# Antibody Fv mutations against a bacterial YjbQ family protein

Target, a bacterial YjbQ family protein: MDTQESNYFCELEIRSAKHSQFLSLTDKIEEEIQHRGWYDGLLHIFIPHTTAGITIQEDADPDVIKDILYVLDRIVPWHDPSYCHTEGNAAAHIKTALLGNSVHCNVKEGRLRLGRWQGIFLCEFDGPRTRKVQLTFLPFNK

Starting antibody Fv: VH: QVQLVQSGAEVKKPGASVKVSCKASGYDFNYYYMHWVRQAPGQGLEWMGEIEASDGDTNYNEKFNTRVTMTRDTSTSTVYMELSSLRSEDTAVYYCVLVPIFSVGSPTDYWGQGTTVTVSS VL: DIQLTQSPSFLSASVGDRVTITCSASTSDGENEWYQQKPGKAPKLLIYTHDDLGSGVPSRFSGSGSGTEFTLTISSLQPEDFATYYCHQETESTYTFGQGTKLEIK

Predicted structure:
Amino acid sequence: MDTQESNYFCELEIRSAKHSQFLSLTDKIEEEIQHRGWYDGLLHIFIPHTTAGITIQEDADPDVIKDILYVLDRIVPWHDPSYCHTEGNAAAHIKTALLGNSVHCNVKEGRLRLGRWQGIFLCEFDGPRTRKVQLTFLPFNK
Amino acid sequence: QVQLVQSGAEVKKPGASVKVSCKASGYDFNYYYMHWVRQAPGQGLEWMGEIEASDGDTNYNEKFNTRVTMTRDTSTSTVYMELSSLRSEDTAVYYCVLVPIFSVGSPTDYWGQGTTVTVSS
Amino acid sequence: DIQLTQSPSFLSASVGDRVTITCSASTSDGENEWYQQKPGKAPKLLIYTHDDLGSGVPSRFSGSGSGTEFTLTISSLQPEDFATYYCHQETESTYTFGQGTKLEIK
């Protein structure tokens, strides 16, 4: 494994427990930032999956996530006779396409520069599964 | 190092309840699921349910949904599984299983030593 | 209600043999795992996400498969590998174990 590239790259494995679930990554990412000495730069967070996505959303009130999941289920039902995908999980693919697979965050003085209410969430739409989350740190030049 | 210590063996009559404890040490209480898995004598493994340590949210096997309750006590890092309305077919070894939510590199699970519950008339 | 059927249920083999155990699922899209259990001991995770090795698992163990058919292979059987092996799948709020495959020394 590449030692220099490994210092600026980290792959996390996340175990979801439910069919649809948002899992907060914020505290774990802060731990990795501190452990690896990522001080000032840009953090890219990528979900290499087609049935799980990522978003930055309110972390203070859990009802926000509950409402998001409720509405997503209403607009993208799990079953629809017009779906063509033979795996039967077309809804998970569609929800992932709507949310996307990556976010970016500034890191300053070893901390994520999130707004007061913001958290970073892995968005599981076809769980339970083990999911990968790729962190890539681009340091600012000195 | 992670350690799971379960409560001791229990002998119960049909219709009673049992509450098995699982104390975790050496792991952050907020970053795991605790599963419960049982194994009847001479038989395979059967998943009963899980609880997320951070918020107490539960997901139960439908077979046990009306009879199982899982709870946690964050001050003692202890998870509990209670099974009510016991029957003779509930005789088994009951394991708690700590499943980390987050891993860097290959994951592992941590299993308790097991608690034997015997249900007899 | 997913069902997992392992084949064979019982297997006798010699040290050094290549051993293959299969797991058939009644539905597709389960995430497959394999566990090893020795008598009187709790199970240990061997394989997760179909084919990735668990922590500290020797490379003679490998997993493969997709859809409804999965295999566990031991490339060169060692004395410590005689145990019962379980496939396990995670699907839609359900976690299910197969019936087990007991591997004994010949």

The site included the target strand carrying Glu13, Ile14 and Arg15, the loop after it with Lys18, a helix bearing Lys28, and the stretch from Pro128 to Lys132. Antibody residues are prefixed H: (heavy) or L: (light) and numbered sequentially along each chain; target residues have no prefix.

All structures and outcomes here were computed, and none was measured. Each candidate was made from, and compared with, the best design so far, called the reference.

## Asparagine in place of H:Thr108

Asparagine in place of H:Thr108 left predicted affinity essentially unchanged. Both small polar residues only grazed Arg15 from this CDR-H3 position, and the starting design remained the reference.

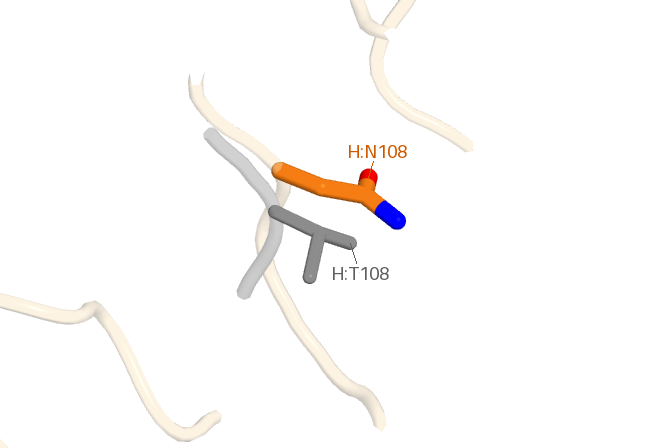
Asparagine in place of H:Thr108, with the old side chain gray and the new one orange; target residues, blue in close-ups, are too distant to appear. Dashes in these pictures mark polar contacts in a single prediction; the text goes by what most predictions agree on, which may be fewer bonds.

## Arginine in place of H:Phe102, glutamate in place of H:Asp109

Arginine in place of H:Phe102, with glutamate in place of H:Asp109, scored far below the reference. The phenylalanine had rested against Ile14 and Lys28, whereas the aspartate had hardly reached Arg15. The candidate could not be placed reliably on the target and was dropped. A positive charge beside a hydrophobic residue and a lysine was a plausible cause, although the two CDR-H3 mutations were not separated.

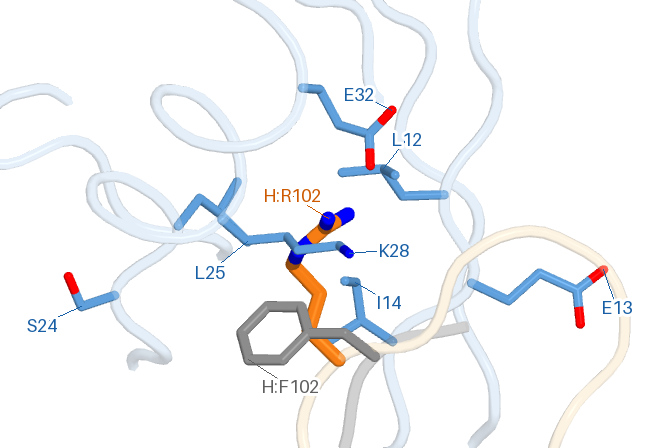
Arginine in place of H:Phe102, laid onto the reference pose near Ile14, Lys28 and Glu32.

## Leucine in place of H:Phe102, threonine in place of L:Ser93

Combining leucine in place of H:Phe102 with threonine in place of L:Ser93 was computed to be unfavorable. Leucine kept Ile14 and Lys28 and also reached Leu12 and Leu25, while the threonine in CDR-L3 lost the serine's faint contact with His19 and Pro128. A flat ring may have suited the patch better than a branched chain, but either mutation could have been responsible. Neither was kept.

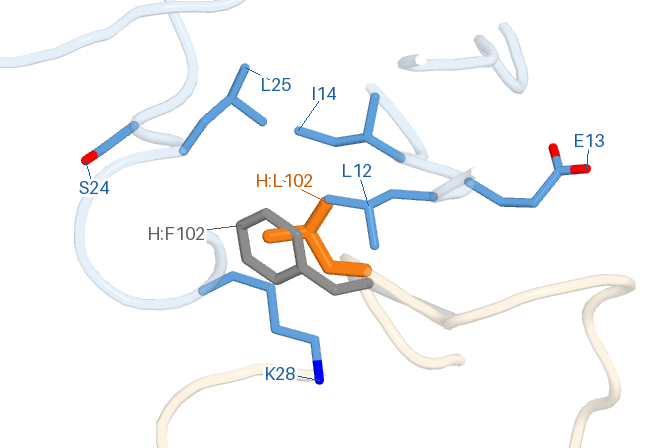
Leucine in place of H:Phe102, with Leu12, Ile14, Leu25 and Lys28.

## Tyrosine in place of H:Phe102

With tyrosine in place of H:Phe102, predicted affinity increased. The ring still lay against Ile14 and Lys28, and it now also touched Ser24 and hydrogen-bonded to its backbone. The added hydroxyl probably supplied a polar anchor without sacrificing aromatic packing. This candidate became the reference.

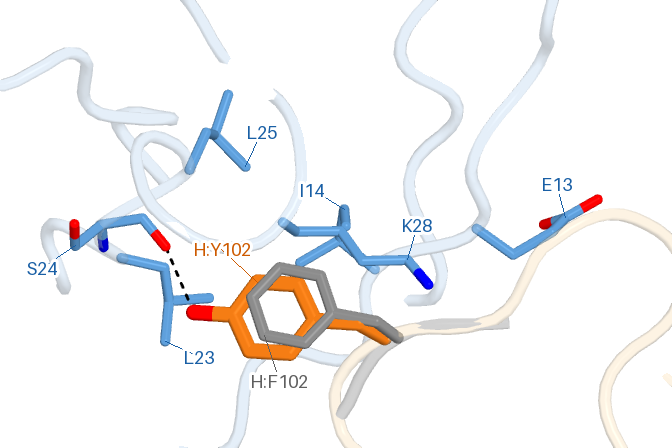
Tyrosine in place of H:Phe102, with Ile14, Ser24 and Lys28.

## Proline in place of H:Ser103

Proline in place of H:Ser103 brought a large predicted loss and was rejected. The serine had formed a backbone-to-backbone hydrogen bond with Glu13, and the candidate had no dependable binding pose. Proline lacks an amide hydrogen and restricts the main chain, so it probably disrupted the pairing of CDR-H3 with the target strand.

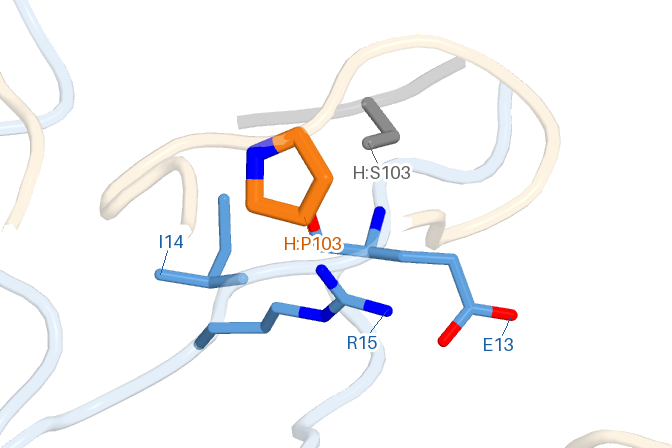
Proline in place of H:Ser103, laid onto the reference pose beside Glu13, Ile14 and Arg15.

## Aspartate in place of L:Ser93

Aspartate in place of L:Ser93 scored level with the reference and was not adopted. The serine had only skimmed Ala17, Lys18, His19 and Pro128. The aspartate made no lasting contact, even with Lys18 nearby.

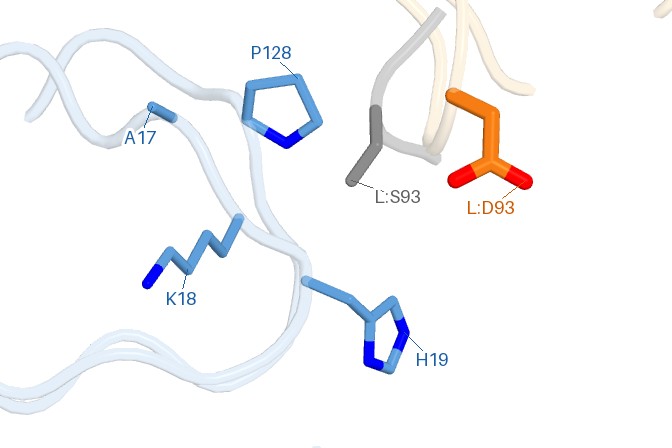
Aspartate in place of L:Ser93, near Ala17, Lys18, His19 and Pro128.

## Isoleucine in place of H:Glu52, tyrosine in place of L:Gly30

The candidate with isoleucine in place of H:Glu52 and tyrosine in place of L:Gly30 was expected to be a stronger binder. In CDR-H2, a marginal contact with Gln21 gave way to one with Lys18, and the CDR-L1 position held no consistent contact before or after. Elsewhere, H:Ile101 gained packing against Leu23, and L:Asp29 lay near the similarly charged Glu87. These changes did not clearly explain the result or single out either mutation. Both entered the reference.

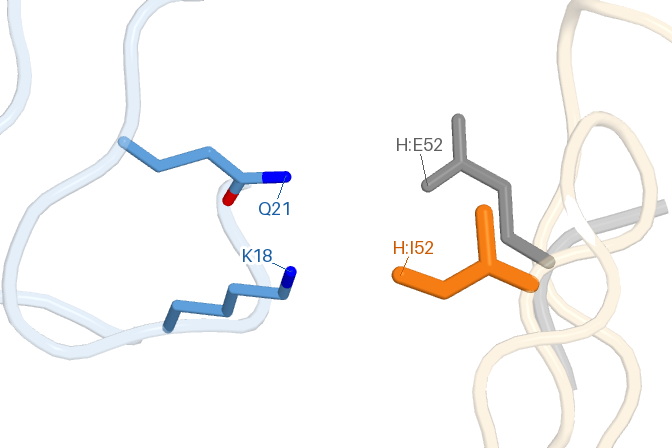
Isoleucine in place of H:Glu52, with Lys18 and Gln21.

## Valine in place of H:Pro107

Valine in place of H:Pro107 gave a predicted gain and was carried forward. Both residues packed against Glu13 and Arg15, and H:Ile101 lost its Leu23 contact, so the contacts offered no explanation. Valine favors an extended backbone and may have let CDR-H3 settle more easily along the strand.

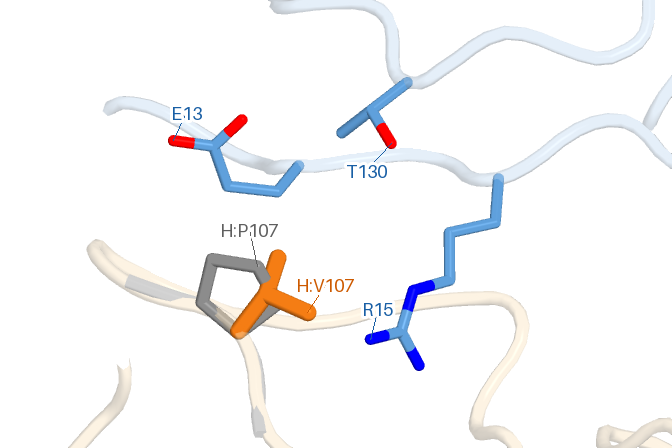
Valine in place of H:Pro107, with Glu13, Arg15 and Thr130.

## Glutamine in place of H:Ile52

Predicted affinity decreased with glutamine in place of H:Ile52. Like the original glutamate, it brushed Gln21 instead of Lys18. H:Tyr33 lost its packing on Ser16, although L:Glu33 gained a salt bridge to Arg15. Isoleucine was retained; a hydrophobic residue here may have helped by supporting neighboring side chains.

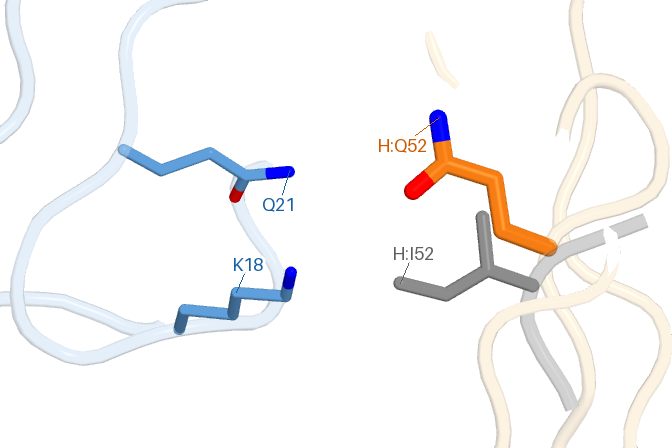
Glutamine in place of H:Ile52, with Lys18 and Gln21.

## Glutamate in place of H:Asp57

Glutamate in place of H:Asp57 was computed to be neutral. Either acid formed a salt bridge from CDR-H2 to Lys18, whose flexible side chain presumably accommodated the extra length. The aspartate stayed.

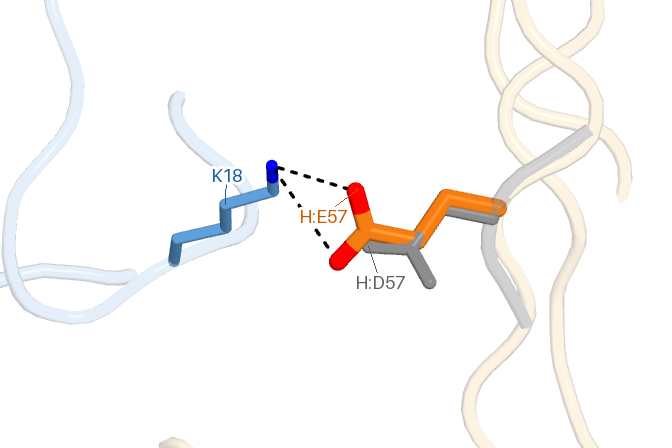
Glutamate in place of H:Asp57, with Lys18.

## Phenylalanine in place of H:Tyr33

Phenylalanine in place of H:Tyr33 was expected to give a much weaker binder. The CDR-H1 ring still packed on Arg15 and Ala17, but lost Ser16 and the hydrogen bond to the Arg15 backbone. H:Val107 and H:Thr108 also lost their hold on Arg15, and new packing elsewhere did not compensate. The hydroxyl appeared to position this whole region, and tyrosine was kept.

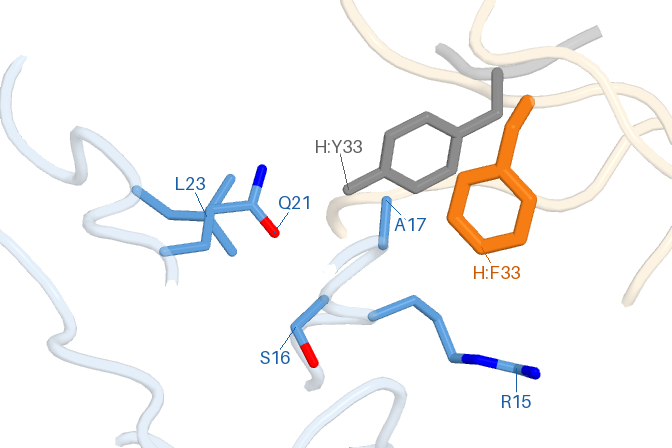
Phenylalanine in place of H:Tyr33, with Arg15, Ser16 and Ala17.

## Serine in place of L:Thr91

Serine in place of L:Thr91 made no appreciable difference to predicted affinity. A slight touch on Pro128 disappeared, L:Tyr95 packed there instead, and L:Glu92 moved off His19. The threonine methyl group seemed to matter little, and the reference stood.

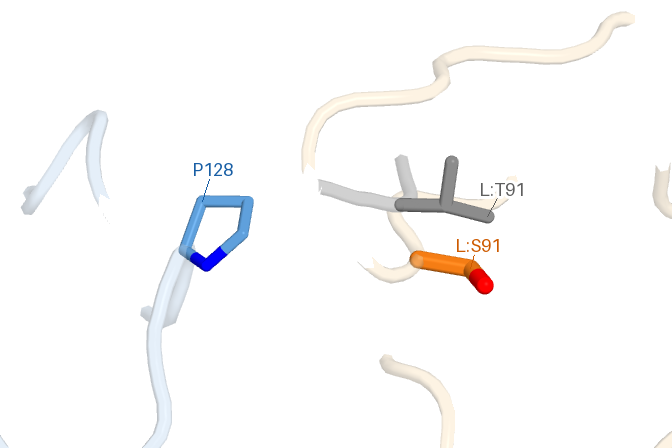
Serine in place of L:Thr91, near Pro128.

## Proline in place of L:Glu31, glutamate in place of L:Asp52

Proline in place of L:Glu31, together with glutamate in place of L:Asp52, scored about the same as the reference. The proline in CDR-L1 kept the packing on Arg129 but lost a hydrogen bond to the Thr130 backbone, and L:Thr49 stopped packing on Thr130. The new CDR-L2 glutamate preserved a salt bridge with Lys132 while approaching the negatively charged Glu13. This edge appeared tolerant, though opposing effects could have canceled. Neither mutation was kept.

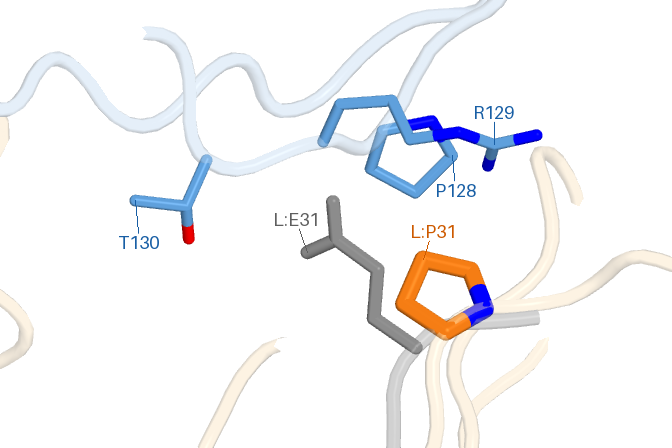
Proline in place of L:Glu31, with Pro128, Arg129 and Thr130.

## Aspartate in place of H:Tyr31

Neither a predicted gain nor a loss followed from aspartate in place of H:Tyr31. The tyrosine had scarcely reached Asp27, whereas the aspartate formed a salt bridge with Lys28. Meanwhile, L:Glu92 came near another acid, Asp126. That repulsion, or the cost of shedding water from the new charge, may have offset the bridge. The reference was unchanged.

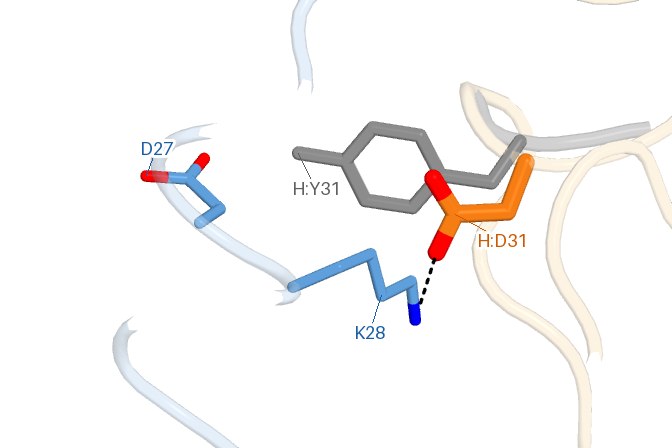
Aspartate in place of H:Tyr31, with Asp27 and Lys28.

## Alanine in place of H:Asp57

Alanine in place of H:Asp57 scored below the reference and was discarded. The Lys18 salt bridge vanished, as did the packing of H:Tyr33 on Ser16 and the backbone hydrogen bond from H:Thr108 to Arg15. A new bridge between L:Glu33 and Arg15 did not make up for this. Since glutamate had been tolerated, charge seemed to matter more here than exact length.

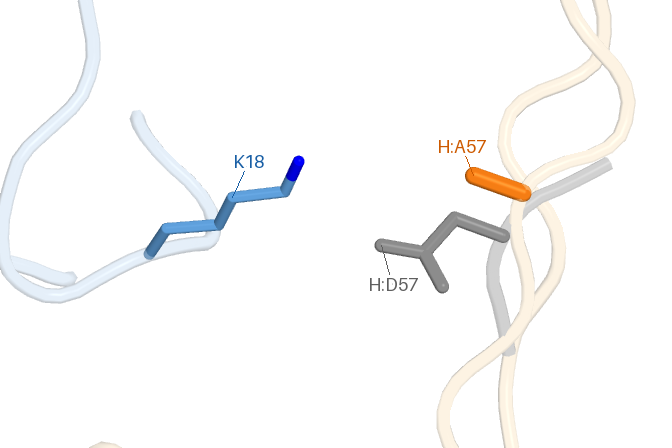
Alanine in place of H:Asp57, near Lys18.

## Lysine in place of L:Glu90

Lysine in place of L:Glu90 was computed to be favorable and became the reference. The glutamate in CDR-L3 had made only glancing contact with Pro128, whereas the lysine packed against it, despite bringing a positive charge near Arg15. Its long aliphatic stem may have contributed more than the repulsion cost.

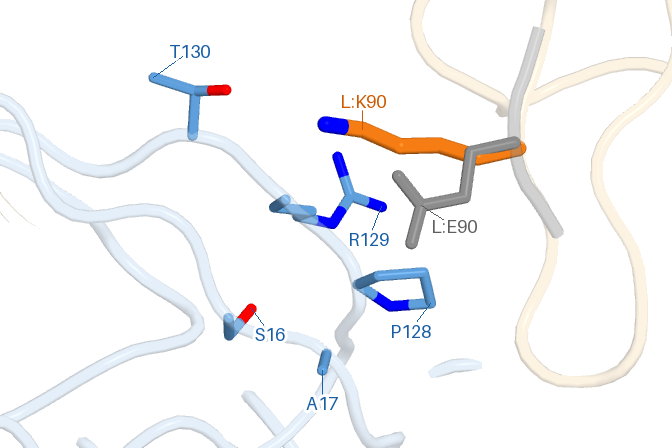
Lysine in place of L:Glu90, with Ala17, Pro128 and Arg129.

## Final design

Sequence of the best design: VH: QVQLVQSGAEVKKPGASVKVSCKASGYDFNYYYMHWVRQAPGQGLEWMGEIIASDGDTNYNEKFNTRVTMTRDTSTSTVYMELSSLRSEDTAVYYCVLVPIYSVGSVTDYWGQGTTVTVSS VL: DIQLTQSPSFLSASVGDRVTITCSASTSDYENEWYQQKPGKAPKLLIYTHDDLGSGVPSRFSGSGSGTEFTLTISSLQPEDFATYYCHQKTESTYTFGQGTKLEIK

This design carried five mutations, giving H:Ile52, H:Tyr102, H:Val107, L:Tyr30 and L:Lys90. It scored far above the starting design, and its interface was predicted with confidence.

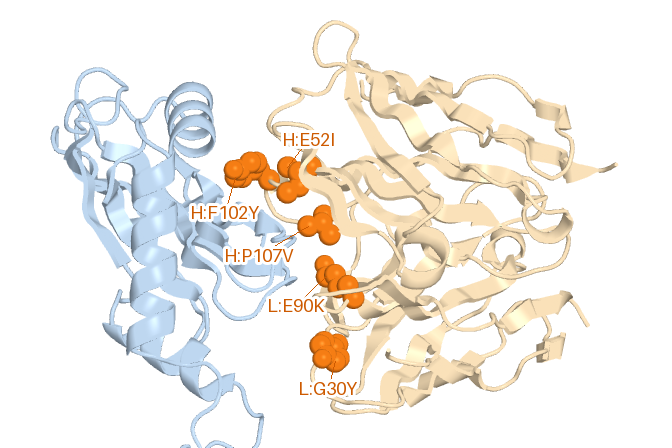
The final complex, with the target pale blue, the antibody pale orange and the mutated side chains as orange spheres.

## What the predictions favored

The predictions favored a CDR-H3 lying along the target strand, with backbone hydrogen bonds from H:Ile101, H:Ser103 and H:Gly105 to Arg15, Glu13 and Glu11, respectively. They also favored two tyrosines that each combined ring packing with a hydrogen bond to the target backbone: H:Tyr33 at Arg15, and H:Tyr102 at Ser24, beside Ile14 and Lys28.

Around this core, the preferred residues were an acid at H:57 facing Lys18, isoleucine over glutamine at H:52, valine over proline at H:107, and lysine at L:90 against Pro128. L:Tyr48 contacted Glu13 and Thr130 but was never varied. The mutations tried at H:31, H:108 and L:91, and aspartate at L:93, offered no predicted benefit, even where a salt bridge formed.

The changes to avoid were proline at H:103, loss of either key tyrosine hydroxyl, and removal of the charge at H:57. Arginine and leucine at H:102 also looked unpromising, although each was tried only alongside a second mutation.